# Shaping a nanobody against a SpoIIAA-like protein

A phenylalanine near the end of a helix marks this site on a SpoIIAA-like protein from Flavobacteriaceae, with leucine and isoleucine side chains nearby and polar loops alongside. The binder was a nanobody. Nothing was measured at the bench: all structures and outcomes came from computation.

Target: MQEQLDFCELDFYENYVICRINEGEEIDAKKNNLQTDAIIKHFKGKPFVYITHRVNSYSVDPKIYYDSSEIESLVGFAVVGNTYLAVSNAEIEKLFLKKPFEIFTELDEAVDWAHTILKSK

Starting nanobody: QVQLVETGGGLVQAGGSLRLSCAASGNIDSIDVMGWFRQAPGKQRELVAAIPRDGIAGYADSVKGRFTISRDNTKGSVYLQMNSLKPEDTAVYYCAARIPGPRGQDRFYWGRGTQVTVSS

Numbering runs sequentially along each chain, not by an antibody scheme. Each variant was built from and compared with the template, the best design up to that point. Substitutions always refer to the nanobody.

## 1. Asp106→Thr

Asp106, in CDR3, lay against target Leu85 and hydrogen-bonded to target Asn89. With threonine, predicted binding was much weaker. No reliable complex emerged, so the cause was unclear, and the starting design remained the template.

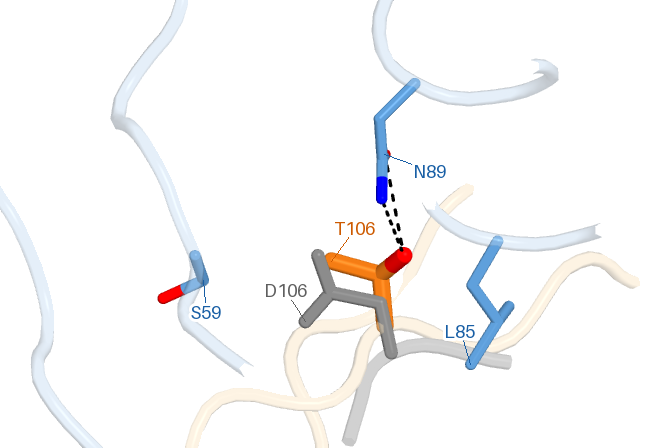
Asp106→Thr near target Ser59, Leu85 and Asn89, with the old side chain gray, the new one orange and target residues blue. Each close-up shows one of several predicted models, with close polar atoms joined by dashes; the description keeps to bonds found in a majority of the models.

## 2. Phe108→Thr

The ring of Phe108, also in CDR3, covered target Tyr84, Leu85, Ser88 and Asn89. Predicted affinity was far lower after the substitution. The variant could not be placed with confidence; a short, branched side chain probably could not span this stretch of helix.

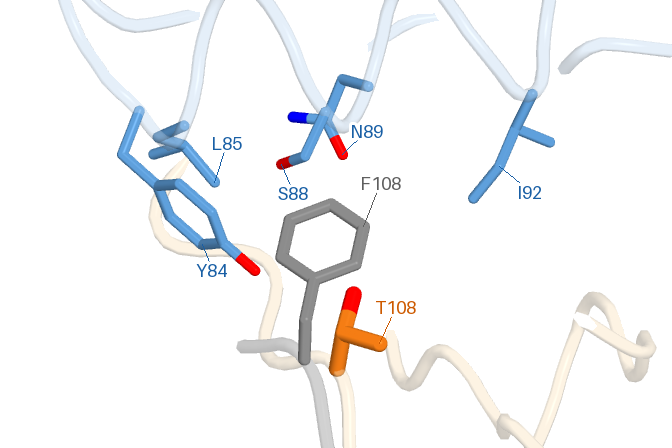
Phe108→Thr beside target Tyr84, Leu85, Ser88, Asn89 and Ile92.

## 3. Pro52→Tyr + Asp106→Asn + Phe108→Leu

Pro52, in CDR2, rested on target Lys63 and Phe96, while Asp106 and Phe108 shared target Leu85 and Asn89. The modelled interaction became much weaker.

Tyr52 traded Lys63 for target Pro62, Asn106 held Asn89 but left Leu85, and Leu108 only grazed Tyr84 and Ser88. The nanobody's Arg98 lost its hydrogen bond to the backbone of target Val60. Gains elsewhere, including a salt bridge from Arg103 to target Glu23, did not compensate. Poorer helix coverage was a plausible cause, though no substitution was isolated.

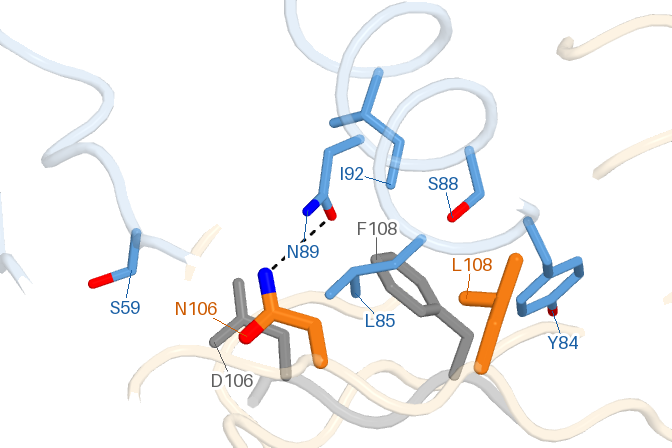
Phe108→Leu and Asp106→Asn with target Tyr84, Leu85, Ser88 and Asn89.

## 4. Asp54→Asn + Gly55→Lys

In CDR2, Asp54 formed a salt bridge with target Lys63, and Gly55 had no lasting contact. This variant was far inferior by the score. Asn54 still touched Lys63 but could not pair with its charge, Lys55 found no partner, and Arg98 again released target Val60. Removing an acid and adding a base near a lysine probably worsened the electrostatics.

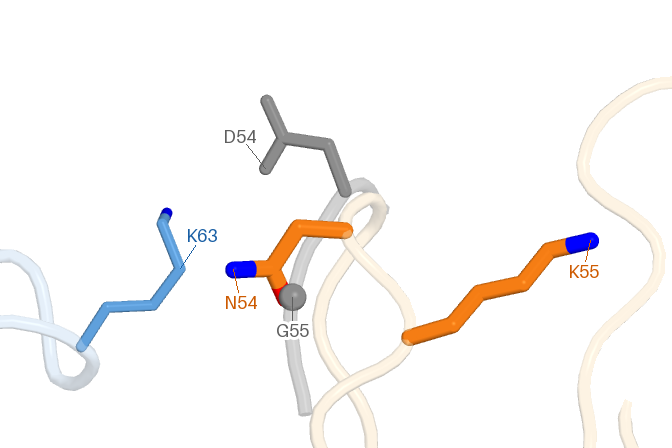
Asp54→Asn and Gly55→Lys with target Lys63.

## 5. Gly55→Ser + Gly104→Asn + Phe108→Leu

Gly55 had no steady partner, Gly104 in CDR3 skimmed the target's loops at Gly24–Glu26 and Ser57–Ser59, and Phe108 covered the helix at target Tyr84–Asn89. Predicted binding was sharply reduced. No dependable pose resulted. Leu108 was shared with variant 3, making it a suspect, but either glycine replacement could have contributed.

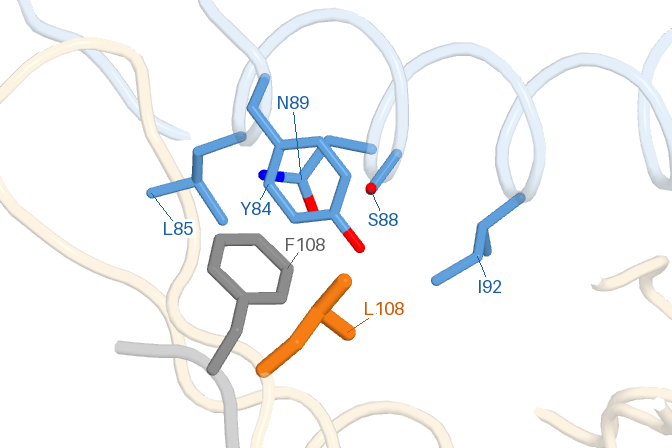
Phe108→Leu facing target Tyr84, Leu85, Ser88, Asn89 and Ile92.

## 6. Phe108→Ser

Serine replaced the ring lying across target Tyr84, Leu85, Ser88 and Asn89. The result was much weaker predicted binding. As with threonine, the binding mode was uncertain, suggesting that a small hydroxyl side chain could not stand in for a broad nonpolar face.

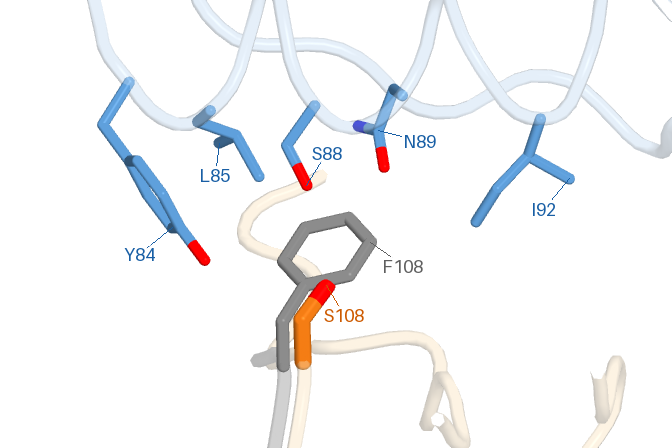
Phe108→Ser near target Tyr84, Leu85, Ser88, Asn89 and Ile92.

## 7. Arg98→Tyr

Arg98, in CDR3, hydrogen-bonded to target Asn89 and the backbone of target Val60. Tyrosine gave far lower predicted affinity. The model settled on no convincing arrangement. A rigid ring presumably lacked the flexible reach and multiple hydrogen-bond donors of arginine.

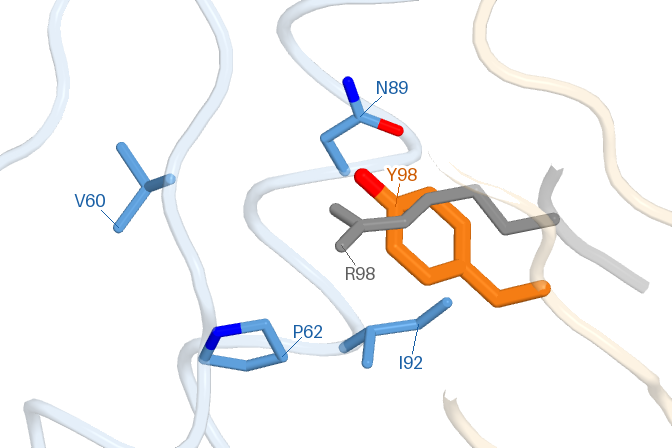
Arg98→Tyr among target Val60, Pro62, Asn89 and Ile92.

## 8. Ala50→Phe + Asp54→Gln + Gly55→Tyr

Within CDR2, Ala50 touched target Phe96, Asp54 paired with target Lys63, and Gly55 lacked a partner. The modelled interaction weakened greatly. Without a trustworthy pose, crowding at Phe96 and loss of the charge pair both remained possible explanations.

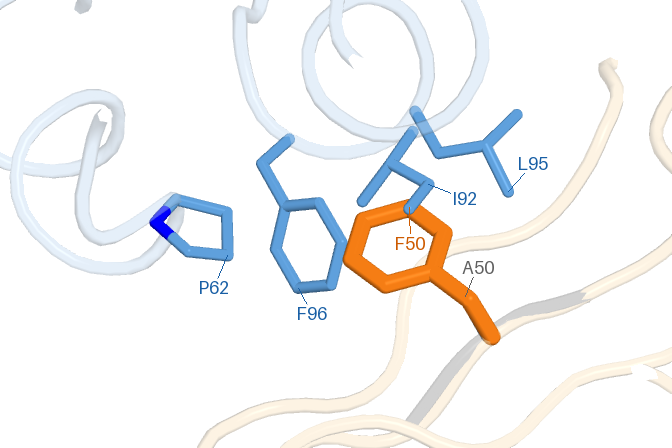
Ala50→Phe, overlaid on the template's pose, with target Pro62, Ile92, Leu95 and Phe96.

## 9. Gly55→Lys + Ile56→Gln + Gly104→Tyr

Ile56, in CDR2, leaned on target Tyr66; neighboring Gly55 made no steady contact, and Gly104 brushed the target's loops and Leu85. By the score, the combination was far inferior. Its placement was unresolved. Glutamine may have suited the aromatic Tyr66 poorly, or Tyr104 may have been too bulky.

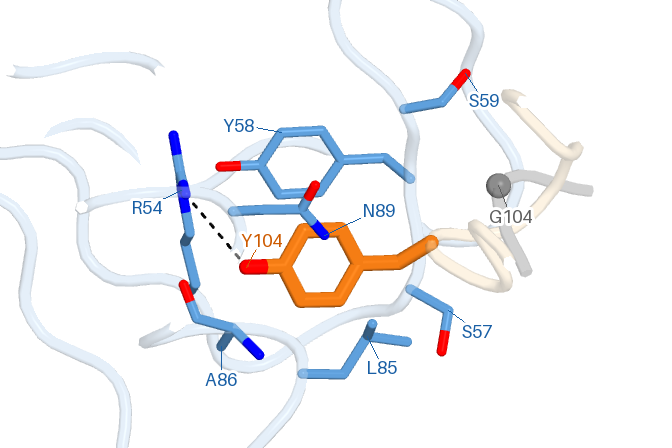
Gly104→Tyr near target Ser57, Tyr58, Ser59, Leu85 and Asn89.

## 10. Val33→Thr + Ile56→Leu + Gly101→Asp

Val33 in CDR1 contacted target Ile92, Ile56 met target Tyr66, and Gly101 in CDR3 just reached target Glu26. Predicted binding was greatly reduced. No credible complex formed. A hydroxyl beside Ile92 or an acid beside Glu26 could have been costly, but the effects could not be separated.

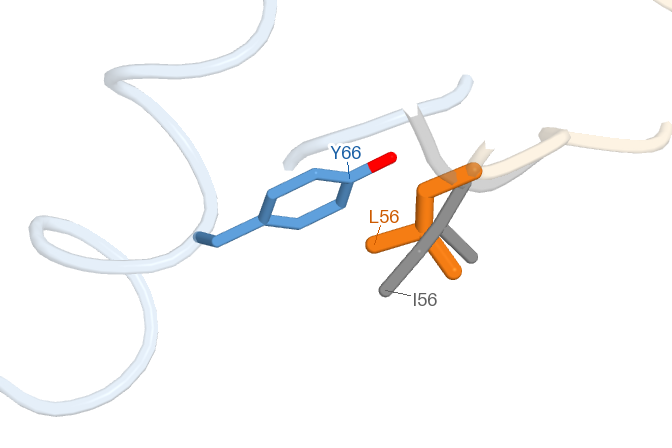
Ile56→Leu beside target Tyr66.

## 11. Pro52→Lys

Lysine took the place of the proline resting on target Lys63 and Phe96. Predicted affinity fell steeply. The pose was unreliable, but a positive charge between another lysine and a hydrophobic ring seemed a likely mismatch.

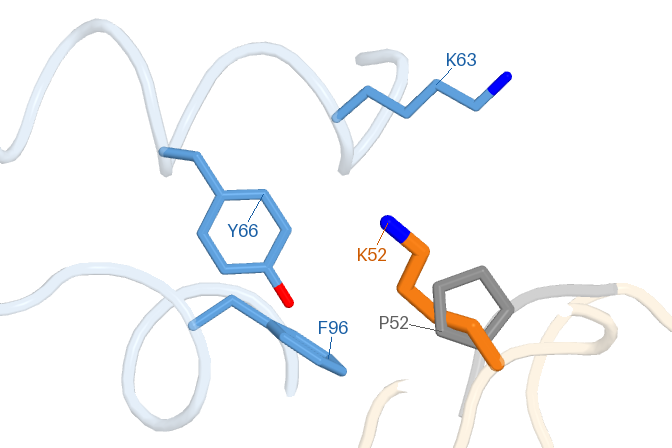
Pro52→Lys near target Lys63, Tyr66 and Phe96.

## 12. Pro52→Leu

Leucine took the place of the same proline against target Lys63 and Phe96. Predicted affinity rose, and this variant became the template. Leu52 kept both contacts and added target Pro62, while the nanobody's Ile56 reached Phe96. A medium-sized nonpolar side chain apparently filled the space more completely, without the charge of lysine or the bulk of tyrosine.

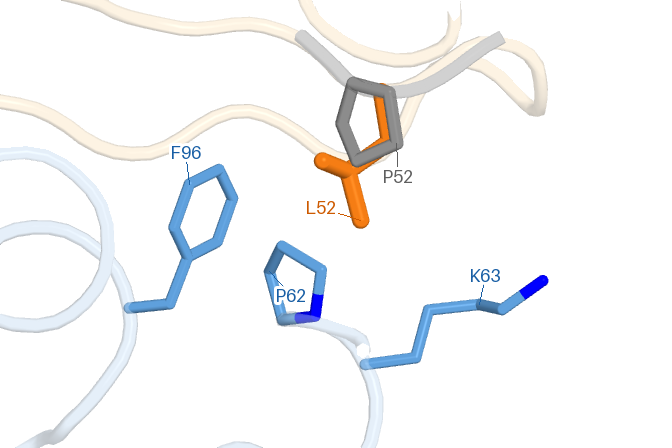
Pro52→Leu near target Pro62, Lys63 and Phe96.

## 13. Gly55→Gln + Gly58→Glu

Gly55 had no regular contact, and Gly58, also in CDR2, only brushed target Leu95 and Phe96. Predicted binding was stronger, so both substitutions joined Leu52 in the template.

Glu58 lay against target Tyr66, Leu95 and Phe96, hydrogen-bonded to Tyr66 and formed a salt bridge with target Lys98. Some packing shifted, with Ala50 leaving target Phe96 and Leu52 leaving target Pro62. Glutamate likely suited a spot where a nonpolar patch met a positive rim. Gln55 made no steady contact, although its contribution was not tested separately.

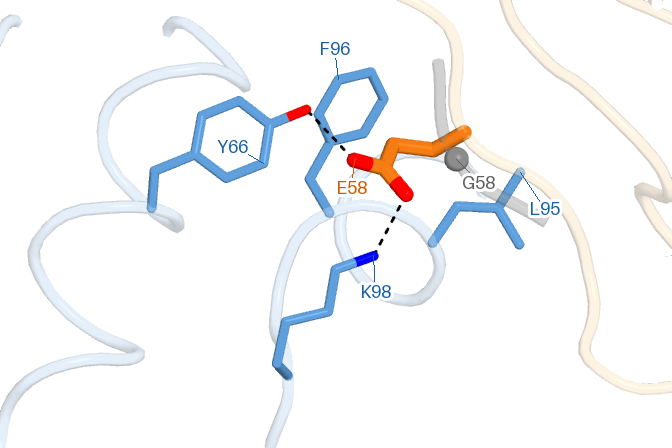
Gly58→Glu with target Tyr66, Leu95, Phe96 and Lys98.

## 14. Pro100→Leu + Pro102→Lys + Asp106→Thr

In the template's CDR3, Pro100 had no steady partner, Pro102 grazed target Glu26, and Asp106 hydrogen-bonded to target Asn89. Predicted binding improved, and all three were carried forward.

Thr106 preserved the hydrogen bond, while Leu100 and Lys102 only skimmed target Ser59 and Glu26, respectively. The nanobody's Gly104 gained backbone hydrogen bonds to both those residues, and Leu52 regained target Pro62. Removing two prolines may have let the loop settle closer. Thr106 had fared badly alone in variant 1, so its effect apparently depended on the surrounding sequence.

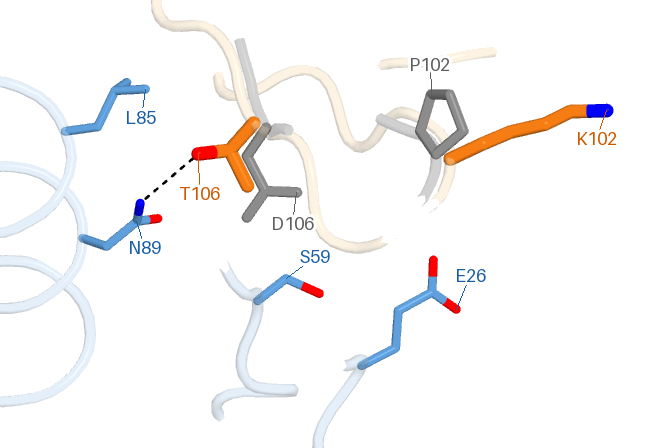
Asp106→Thr and Pro102→Lys with target Glu26, Ser59, Leu85 and Asn89.

## 15. Leu52→Asn + Gly101→Met + Phe108→Tyr

Leu52 contacted target Pro62, Lys63 and Phe96, Gly101 grazed target Glu26, and Phe108 now extended from target Tyr84 to Ile92. The modelled interaction became far weaker, and the template stood. No pose was convincing. Adding polarity at two packing positions may have been responsible, though Met101 could not be excluded.

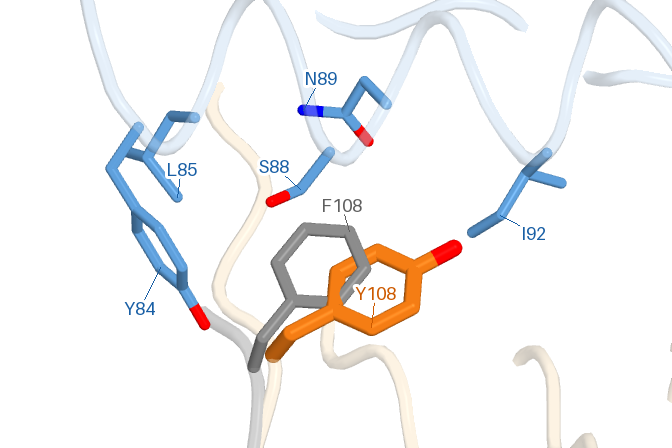
Phe108→Tyr, overlaid on the template's pose, with target Tyr84, Leu85, Ser88, Asn89 and Ile92.

## 16. Arg98→Tyr

In this template, Arg98 hydrogen-bonded only to target Asn89. With tyrosine, predicted binding was much weaker. Tyr98 lay against target Asn89 and Ile92 without that bond. Thr106 also lost its bond to Asn89, and Gly104 its bonds to target Glu26 and Ser59. Arginine therefore seemed to support the arrangement of the wider loop.

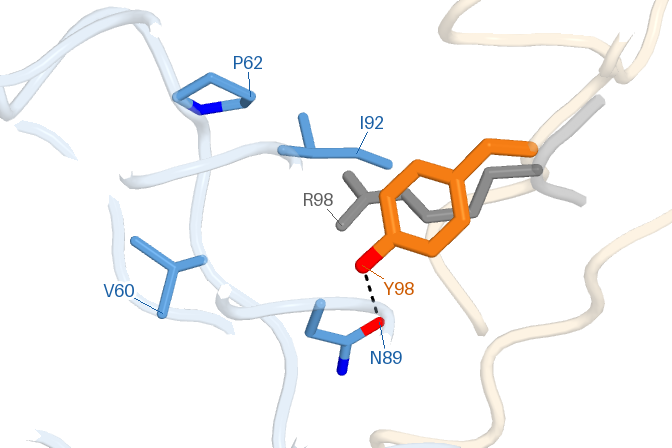
Arg98→Tyr with target Val60, Pro62, Asn89 and Ile92.

## What the target wants from a binder

Variant 14 was the best design, with a confidently modelled interface and far stronger predicted binding than the start. It carried Pro52→Leu + Gly55→Gln + Gly58→Glu + Pro100→Leu + Pro102→Lys + Asp106→Thr.

Final nanobody: QVQLVETGGGLVQAGGSLRLSCAASGNIDSIDVMGWFRQAPGKQRELVAAILRDQIAEYADSVKGRFTISRDNTKGSVYLQMNSLKPEDTAVYYCAARILGKRGQTRFYWGRGTQVTVSS

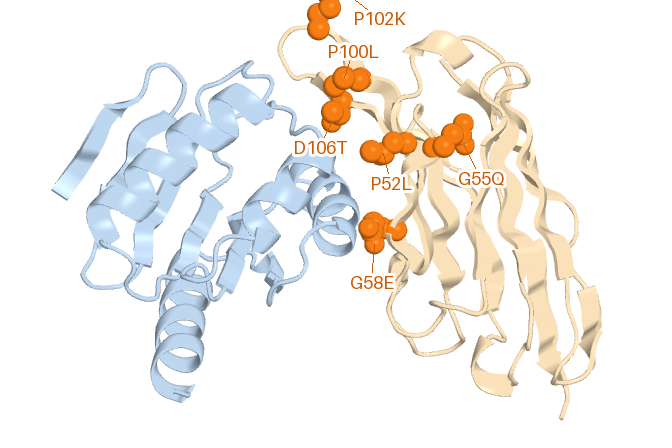
The final complex, with the target pale blue, the nanobody pale orange and side chains differing from the start as orange spheres.

The predictions favored nonpolar coverage of the target's helices: Phe108 across target Tyr84–Ile92, and Leu52 against target Pro62, Lys63 and Phe96. Val33, Leu47 and Ile56 completed the packing, though none was varied alone. At the rim, the preferred design placed acids opposite lysines, Asp54 with target Lys63 and Glu58 with target Lys98. Target Asn89 took hydrogen bonds from Arg98 and, depending on context, aspartate or threonine at 106, while Gly104 presented its backbone to the target's loops.

The clearest things to avoid, by prediction, were small polar residues at 108, lysine at 52 and tyrosine at 98. Neutralizing Asp54 or enlarging Gly104 also looked unfavorable, but only in combination with other substitutions.